A tyrosine at the end of a helix sits at the center of this binding site, with a run of arginines and a lysine on one side and a small leucine-lined patch on the other. It belongs to the target, a MarR family winged helix-turn-helix transcriptional regulator from Tsukamurella. The binder is a nanobody of 118 residues.

Target sequence: MPTENPDEVWSLLVHAVIDSRSDWRRAVVERTGLPFSRLRALKRLDRYGSLTLKELAALADMDAPAATVAVNDLQSRGHVERTVSPEDRRAKVVTITDSGRAVIDAMASVEDPAPPAIRSLPPGELARLAELARALAG

Starting nanobody: QVQLQESGGGLVQAGGSLRLSCAASAAIFRRYIMGWYRQAPGKERAAAAAATRSGVGVAADSVKGRFTISRDNAKNTVYLQMNSLKPEDTAVYYCAAIDSISDRPAYWGQGTQVTVSS

Here is the predicted structure of the unmutated complex.
Amino acid sequence: MPTENPDEVWSLLVHAVIDSRSDWRRAVVERTGLPFSRLRALKRLDRYGSLTLKELAALADMDAPAATVAVNDLQSRGHVERTVSPEDRRAKVVTITDSGRAVIDAMASVEDPAPPAIRSLPPGELARLAELARALAG
Amino acid sequence: QVQLQESGGGLVQAGGSLRLSCAASAAIFRRYIMGWYRQAPGKERAAAAAATRSGVGVAADSVKGRFTISRDNAKNTVYLQMNSLKPEDTAVYYCAAIDSISDRPAYWGQGTQVTVSS
């Protein structure tokens, strides 16, 4: 029995994941009206409350110009505000608004079930797949 | 096989300080945002602090200014320095490895109890 080519196996995994995610990602963009970069920024603000632009950029994995663009866009839509930091009056922080929290709730309401191929796996194969996925994630 | 191991919990008087540690595998530590969550009695688990892979630390508004997160990449360990502790900080504290894309914890530690007496 020929040995599987690791590069080919990797390509199969990449395509399987990308194909299964595209409908969900489109539904999220449609429901929220926002690209995922904006949603990532909002989720961090929802979780931590208030963040400087530097902190937000680091948590959302953005460079400083991208974070500025994201915050300006979110602010123009009413989803975030800029205020003076209570800890440091020289610093401004970004804070999510109720409108921004509603966007996060809308994103969370979009269904994202496992694809049928995963759901149809026998329990033993599902357990093995989970084991391998955890190994890849580490 | 991949585990997060917390340590450093205990009983402390209000106004005191405590330092929590969380050791992780090198692979987790390199890939994930490392953070701390806490669950007070009768409350839902909530984020307390997070440290990015580049070392930027943040604390949630409820503990900002009192809690500081740091990471030691050589030891694959993240620390939570808790100062000016209050009775309302009493909780089980969980280390978490947070997926930067989904913003969901992928791995959890077992938790360590912190009790702040008045």

Residues are numbered sequentially along each chain, not by an antibody scheme. The tyrosine is the target's Tyr48, and the starting nanobody surrounds it with Ala47 and Asp61 from the framework and Ala50 and Val58 from CDR2. CDR3 lies against the target's Lys43, Arg44 and Arg47.

All structures and outcomes here come from computer predictions of the complex, not from measurements. Each variant is built on the best design so far, called the parent, and compared with it.

## Variant 1: D99S

D99S, in CDR3, outperforms the starting design in silico and becomes the parent. Neither aspartate nor serine makes a steady contact with the target, so the effect is presumably indirect. Elsewhere, the binder's Tyr107 settles against the target's Ala137, while the binder's Ala27 leaves the target's Gly138.

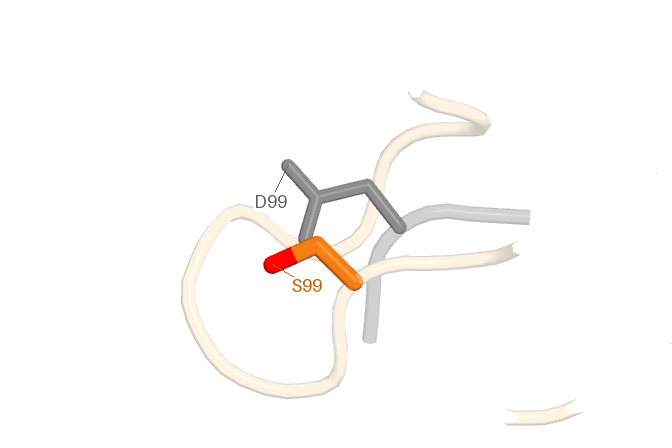
The D99S edit, with no target residue near enough to draw; close-ups show the old side chain in gray, the new one in orange and target residues in blue. Dashes in these pictures mark polar contacts in a single prediction; only those that persist from model to model count as bonds in the text.

## Variant 2: Y107D

Y107D, at the end of CDR3, performs about as well as the parent and is not kept. The tyrosine rests on the target's Ala137, whereas aspartate finds no lasting partner. That contact appears to contribute little by itself.

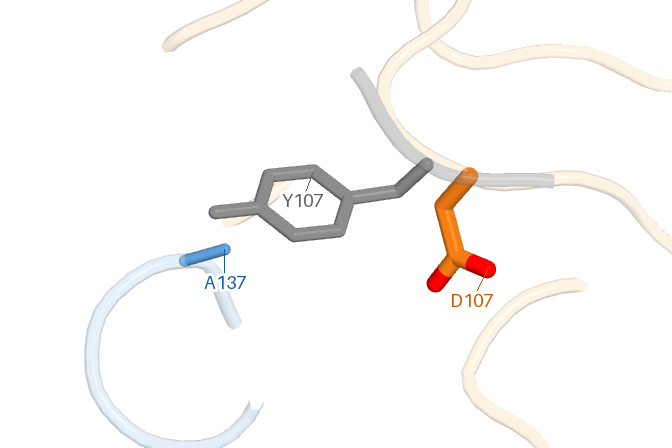
Y107D beside the target's Ala137.

## Variant 3: I28Y, G57N, V58Y and I98Y

Combining I28Y in CDR1, G57N and V58Y in CDR2, and I98Y in CDR3 gives a variant that underperforms badly in silico, so the parent stays.

In the parent, Ile28, Gly57 and Ile98 only graze the target, but Val58 nestles among the target's Tyr48, Leu51, Glu55 and Leu59. The variant cannot be placed on the target with confidence, so its contacts are unknown. Tyrosine may be too large for the valine's space, though any of the four edits could be responsible.

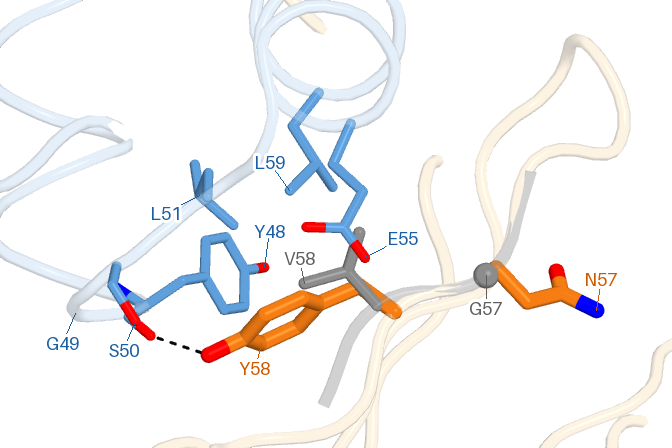
V58Y and G57N with the target's Tyr48, Gly49, Ser50, Leu51, Glu55 and Leu59.

## Variant 4: I33M

The CDR1 edit I33M comes out level with the parent and is left behind. Methionine reaches the target's Leu59, which isoleucine only brushes. Meanwhile, the binder's Asp61 loses a hydrogen bond to the target's Ser50, and the binder's Arg104 comes near the like-charged Arg21 of the target. These small changes may cancel.

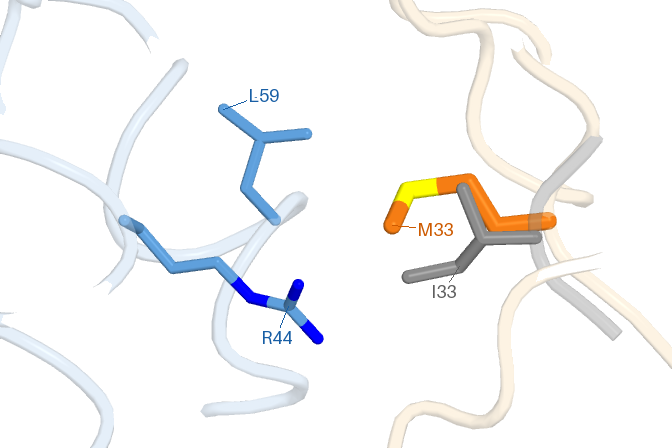
I33M with the target's Arg44 and Leu59.

## Variant 5: A50W

With A50W in CDR2, the design underperforms the parent by a wide margin in silico, and alanine stays. Its methyl group lies directly against the target's Tyr48. The tryptophan version yields no reliable bound arrangement, which suggests that there is no room for a double ring here.

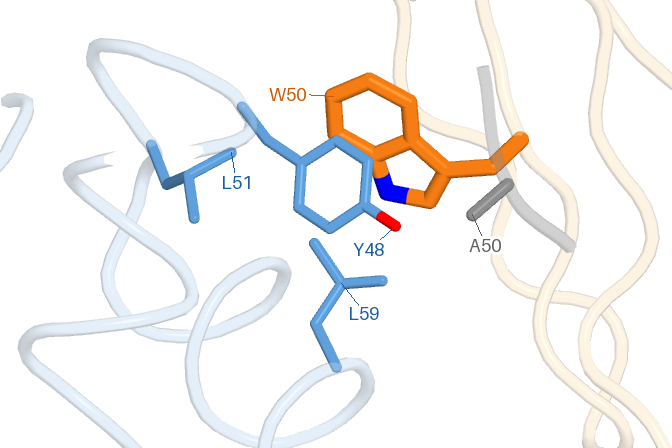
A50W with the target's Tyr48, Leu51 and Leu59.

## Variant 6: R104E

R104E reverses a charge in CDR3 and outperforms the parent in silico. The arginine hardly engages the target's Arg47, while glutamate forms salt bridges with both that residue and the target's Lys43. Nearby, the binder's Asp103 gains a salt bridge to the target's Arg40, and its Ser102 a backbone hydrogen bond to Lys43. The binder's Ala27 also returns to the target's Gly138.

The likely explanation is that a positive surface now faces a complementary charge. The edit is carried forward.

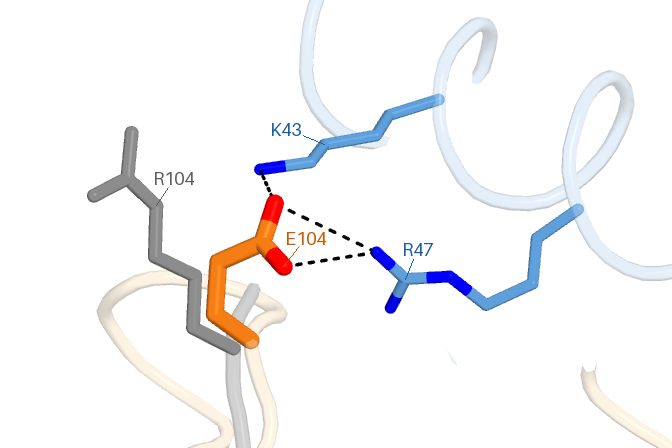
R104E with the target's Lys43 and Arg47.

## Variant 7: T52V, G57L, I98E and S100F

Together, T52V and G57L in CDR2 and I98E and S100F in CDR3 outperform the parent in silico, and all four are kept.

Where the binder's Ile98 made only glancing contact, Glu98 forms salt bridges with the target's Arg44 and Arg47 and a hydrogen bond with its Tyr48. Phe100 retains the serine's backbone hydrogen bond to the target's Arg40 and adds packing against the target's Asp61. Val52 covers the target's Ala58 and Leu59 as threonine did, and Leu57, like glycine, only skims the target's Glu55. Elsewhere, the binder's Gln3 gains a hydrogen bond to the backbone of the target's Arg134, while the binder's Ser102 loses its bond to the target's Lys43.

Glu98 offers the most persuasive chemistry, but this variant cannot separate its contribution from the others.

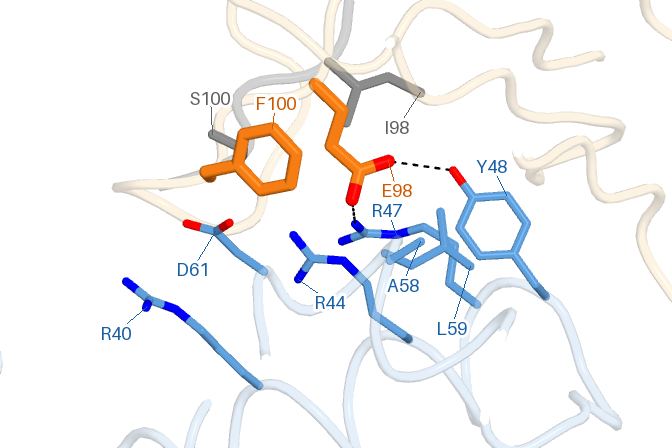
S100F and I98E among target residues including Arg40, Arg44, Arg47, Tyr48 and Asp61.

## Variant 8: V58L

V58L in CDR2 roughly matches the parent, which keeps its valine. Leucine touches the same target residues: Tyr48, Leu51, Glu55 and Leu59. The binder's Val56 picks up the target's Lys54 as its Val52 lets go of Leu59, so the extra carbon seems to be absorbed by a small rearrangement.

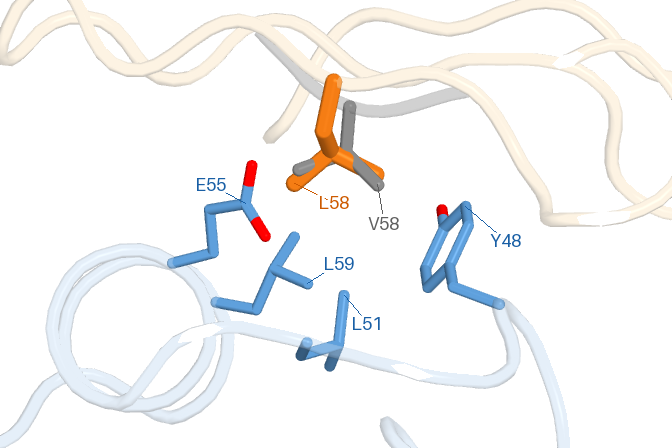
V58L with the target's Tyr48, Leu51, Glu55 and Leu59.

## Variant 9: A50Q

In silico, A50Q greatly underperforms the parent and is discarded. Glutamine keeps alanine's contact with the target's Tyr48, adds a hydrogen bond to it and reaches the target's Leu59. However, the binder's Glu98 loses its own hydrogen bond to Tyr48 and its packing against the target's Arg47, and the binder's Asp61 no longer lies snugly against the target's Ser50.

Taken with A50W, this suggests that position 50 needs to be small. A longer side chain can make new contacts while disturbing those around it.

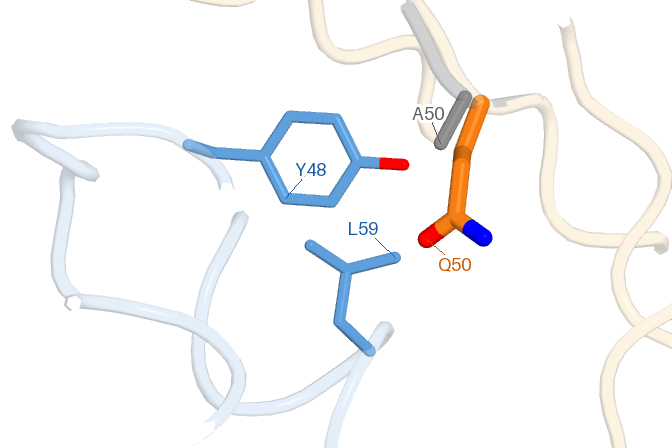
A50Q with the target's Tyr48 and Leu59.

## Variant 10: Y107F

Y107F makes no appreciable difference, and the parent stands. Both rings lean on the target's Ala137, so the hydroxyl looks dispensable, as expected of a position that also tolerates aspartate.

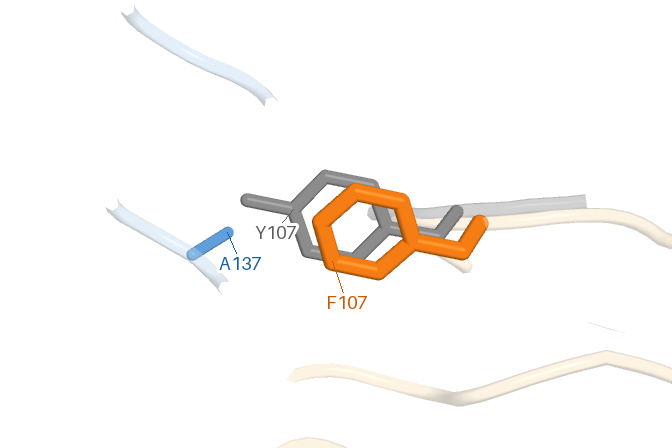
Y107F beside the target's Ala137.

## Variant 11: V58I

The V58I variant is on a par with the parent and is not adopted. Isoleucine holds on to the target's Tyr48, Glu55 and Leu59 but loses Leu51. As with leucine, the binder's Val56 gains the target's Lys54 and its Val52 loses Leu59. This patch apparently accepts any of the three branched aliphatic side chains.

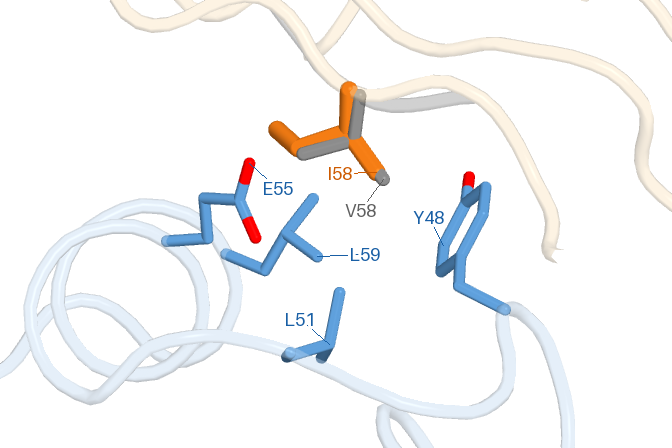
V58I with the target's Tyr48, Leu51, Glu55 and Leu59.

## Variant 12: I33W, V52F, V56S and Y107I

A variant carrying I33W in CDR1, V52F and V56S in CDR2, and Y107I in CDR3 underperforms heavily in silico. None of its edits is kept.

Trp33 and Phe52 retain their predecessors' partners on the target, Leu59 for both and Ala58 for the latter. Ser56 gives up valine's packing against the target's Glu55 and scarcely reaches Ala58, while Ile107 largely slips off the target's Ala137. The binder also loses the salt bridge from Glu98 to the target's Arg44, the contact from Val58 to its Leu51, and a hydrogen bond from Ser25 to its Gly138 backbone.

Two large rings crowding the same leucine could shift the whole interface, but the shorter, polar Ser56 may matter too.

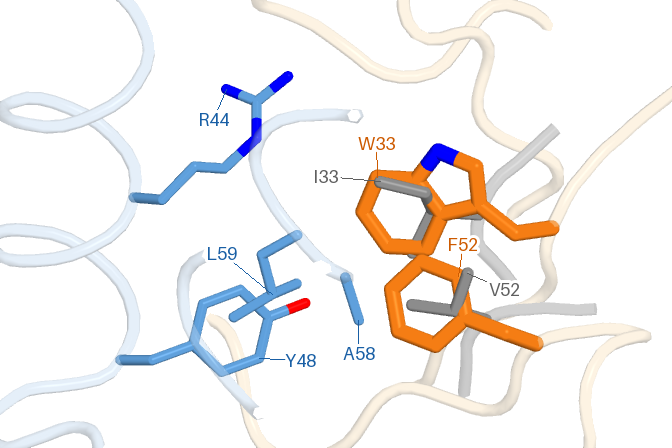
V52F and I33W with the target's Arg44, Tyr48, Ala58 and Leu59.

## Variant 13: I33A, V52T, E98F and E104R

The set I33A, V52T, E98F and E104R, spanning all three CDRs, underperforms the parent by a large margin in silico and is dropped.

Phe98 loses the glutamate's salt bridges to the target's Arg44 and Arg47, along with the hydrogen bond to its Tyr48. Arg104 has no stable contact where glutamate paired with the target's Lys43 and Arg47, although the binder's Asp103 takes over those two partners. Ala33 and Thr52 both lose the target's Leu59, and hydrogen bonds from the binder's Gln3, Ser25 and Phe100 disappear.

Removing two acids from a basic surface is a plausible cause, and it agrees with the result of R104E alone. The lost hydrophobic packing may add to the cost.

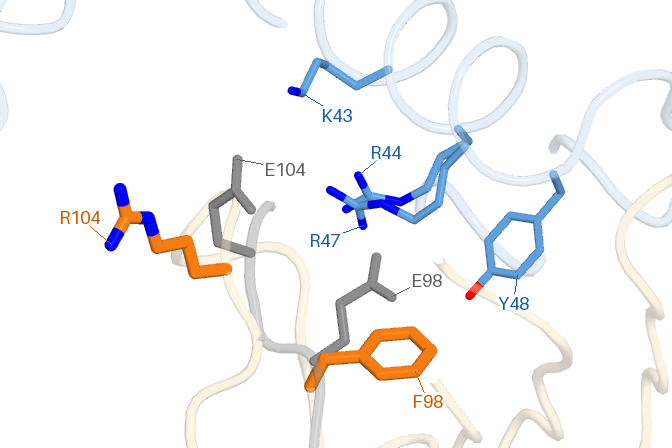
E98F and E104R with the target's Lys43, Arg44, Arg47 and Tyr48.

## Variant 14: L57A

Trimming a CDR2 side chain with L57A leaves performance essentially unchanged, and the parent keeps leucine. Either residue makes only marginal contact with the target's Glu55. The binder's Ala60 loses its packing against the target's Tyr48, and the binder's Asp61 loses a backbone hydrogen bond to that tyrosine and its packing against the target's Ser50, all without evident cost. Leu57 therefore seems unlikely to account for the gain in variant 7.

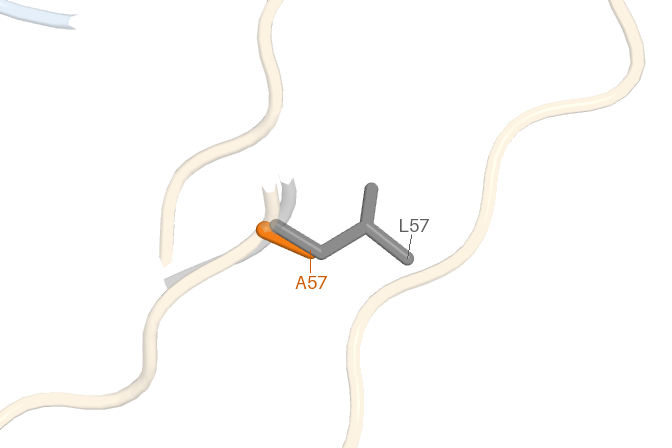
L57A, with no target residue close enough to be drawn.

## Variant 15: A27Y, I28W, E98Y and F100R

With A27Y and I28W in CDR1 and E98Y and F100R in CDR3, the design underperforms in silico, so the parent remains.

Tyr98 still makes a hydrogen bond to the target's Tyr48 but cannot replace the salt bridges to its Arg44 and Arg47. Arg100 adds a salt bridge to the target's Asp61, and its backbone hydrogen bond moves from the target's Arg40 to Arg44. Tyr27 loses alanine's contact with the target's Gly138, and Trp28 remains peripheral. The binder's Gln3 and Ser25 lose their hydrogen bonds, and its Asp103 no longer presses against Arg40.

Losing the charge at position 98 may outweigh the new ion pair, though the edits are not tested separately.

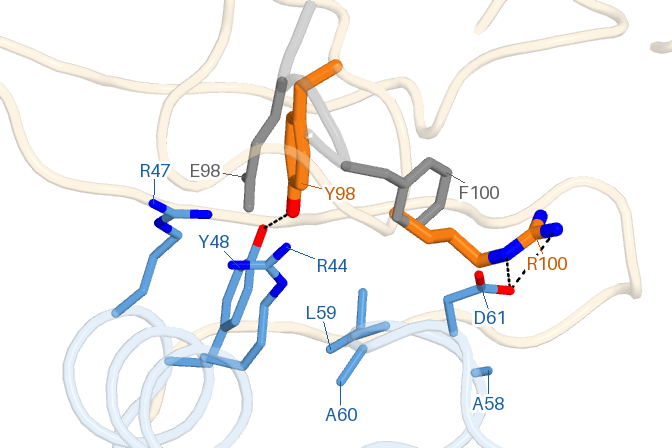
F100R and E98Y among target residues including Arg44, Arg47, Tyr48 and Asp61.

## Variant 16: A27S

A27S in CDR1 effectively ties with the parent and is not carried forward. Serine preserves alanine's contact with the target's Gly138 and adds hydrogen bonds to the backbone there and at Ala137. These sit at the very end of the target chain, where they may be worth little more than bonds to water.

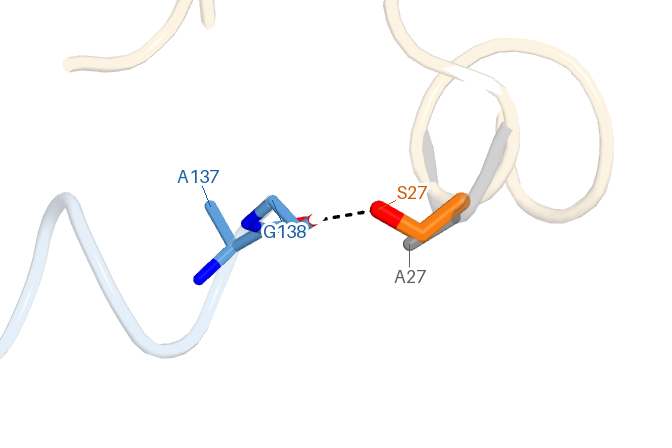
A27S with the target's Ala137 and Gly138.

## Variant 17: D103Q

Neutralizing a CDR3 acid with D103Q gives much the same result as the parent, which is retained. Glutamine still lies against the target's Arg40, Lys43 and Arg44 and keeps the backbone hydrogen bond to its Arg47. The salt bridges to Arg40 and Arg44 vanish, as does the backbone hydrogen bond from the binder's Phe100 to Arg40. With Glu98 and Glu104 already on the binder, this charge appears dispensable.

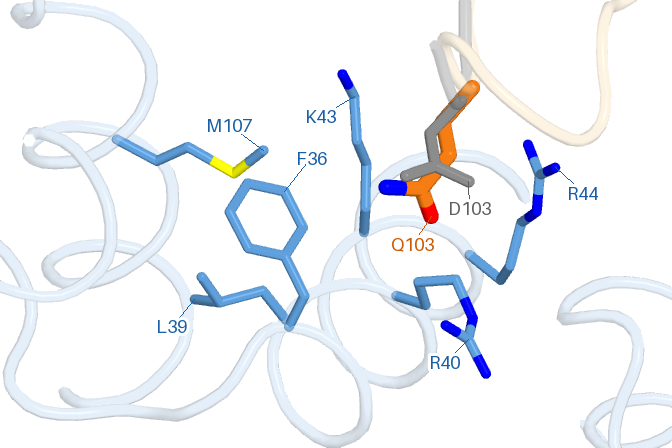
D103Q among target residues including Arg40, Lys43 and Arg44.

## Variant 18: D103E

D103E neither outperforms nor underperforms the parent noticeably in silico, and aspartate stays. Glutamate keeps the salt bridges to the target's Arg40 and Arg44 and the backbone hydrogen bond to its Arg47, while some of its packing shifts from the target's Lys43 and Arg44 to Phe36 and Met107. The binder's Phe100 gains contacts with the target's Arg25 and Arg40, and its Val56 with the target's Lys54. The wider reach brings no clear predicted benefit.

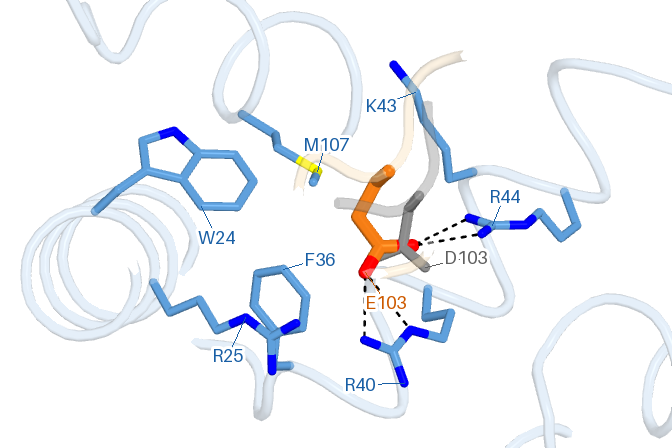
D103E among target residues including Arg25, Phe36, Arg40, Arg44 and Met107.

## The final design

The best design is variant 7, which carries T52V, G57L, I98E, D99S, S100F and R104E. It far outperforms the starting nanobody in silico, and its interface is predicted with confidence.

Final nanobody: QVQLQESGGGLVQAGGSLRLSCAASAAIFRRYIMGWYRQAPGKERAAAAAAVRSGVLVAADSVKGRFTISRDNAKNTVYLQMNSLKPEDTAVYYCAAESFISDEPAYWGQGTQVTVSS

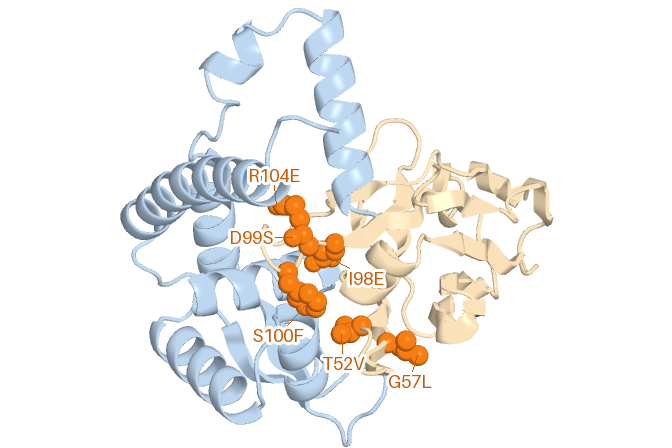
The final complex, with the target in pale blue, the binder in pale orange and the side chains that differ from the start as orange spheres.

## What this target wants

The predictions favor an acidic CDR3 facing the target's Arg40, Lys43, Arg44 and Arg47. Glutamate at binder position 104 has the clearest support, while the case for Glu98 rests on combined edits. Placement seems to matter more than net charge: position 103 does as well with glutamine, and position 99, which makes no steady contact, does better with serine than with aspartate.

Around the target's Tyr48 and Leu59, the models favor compact nonpolar side chains. That means alanine at binder position 50 and valine, leucine or isoleucine at 58, with Ile33, Val52 and Val56 completing the patch. The binder's framework also takes part through Tyr37, Ala47, Asp61 and Lys64, though no edit tests them. Binder positions 27, 57 and 107 tolerate the single edits tried.

The changes to avoid, according to the predictions, are a larger side chain at binder position 50 and a positive charge at 104. Combinations that remove Glu98 or crowd aromatic rings into positions 33, 52 or 58 are also disfavored.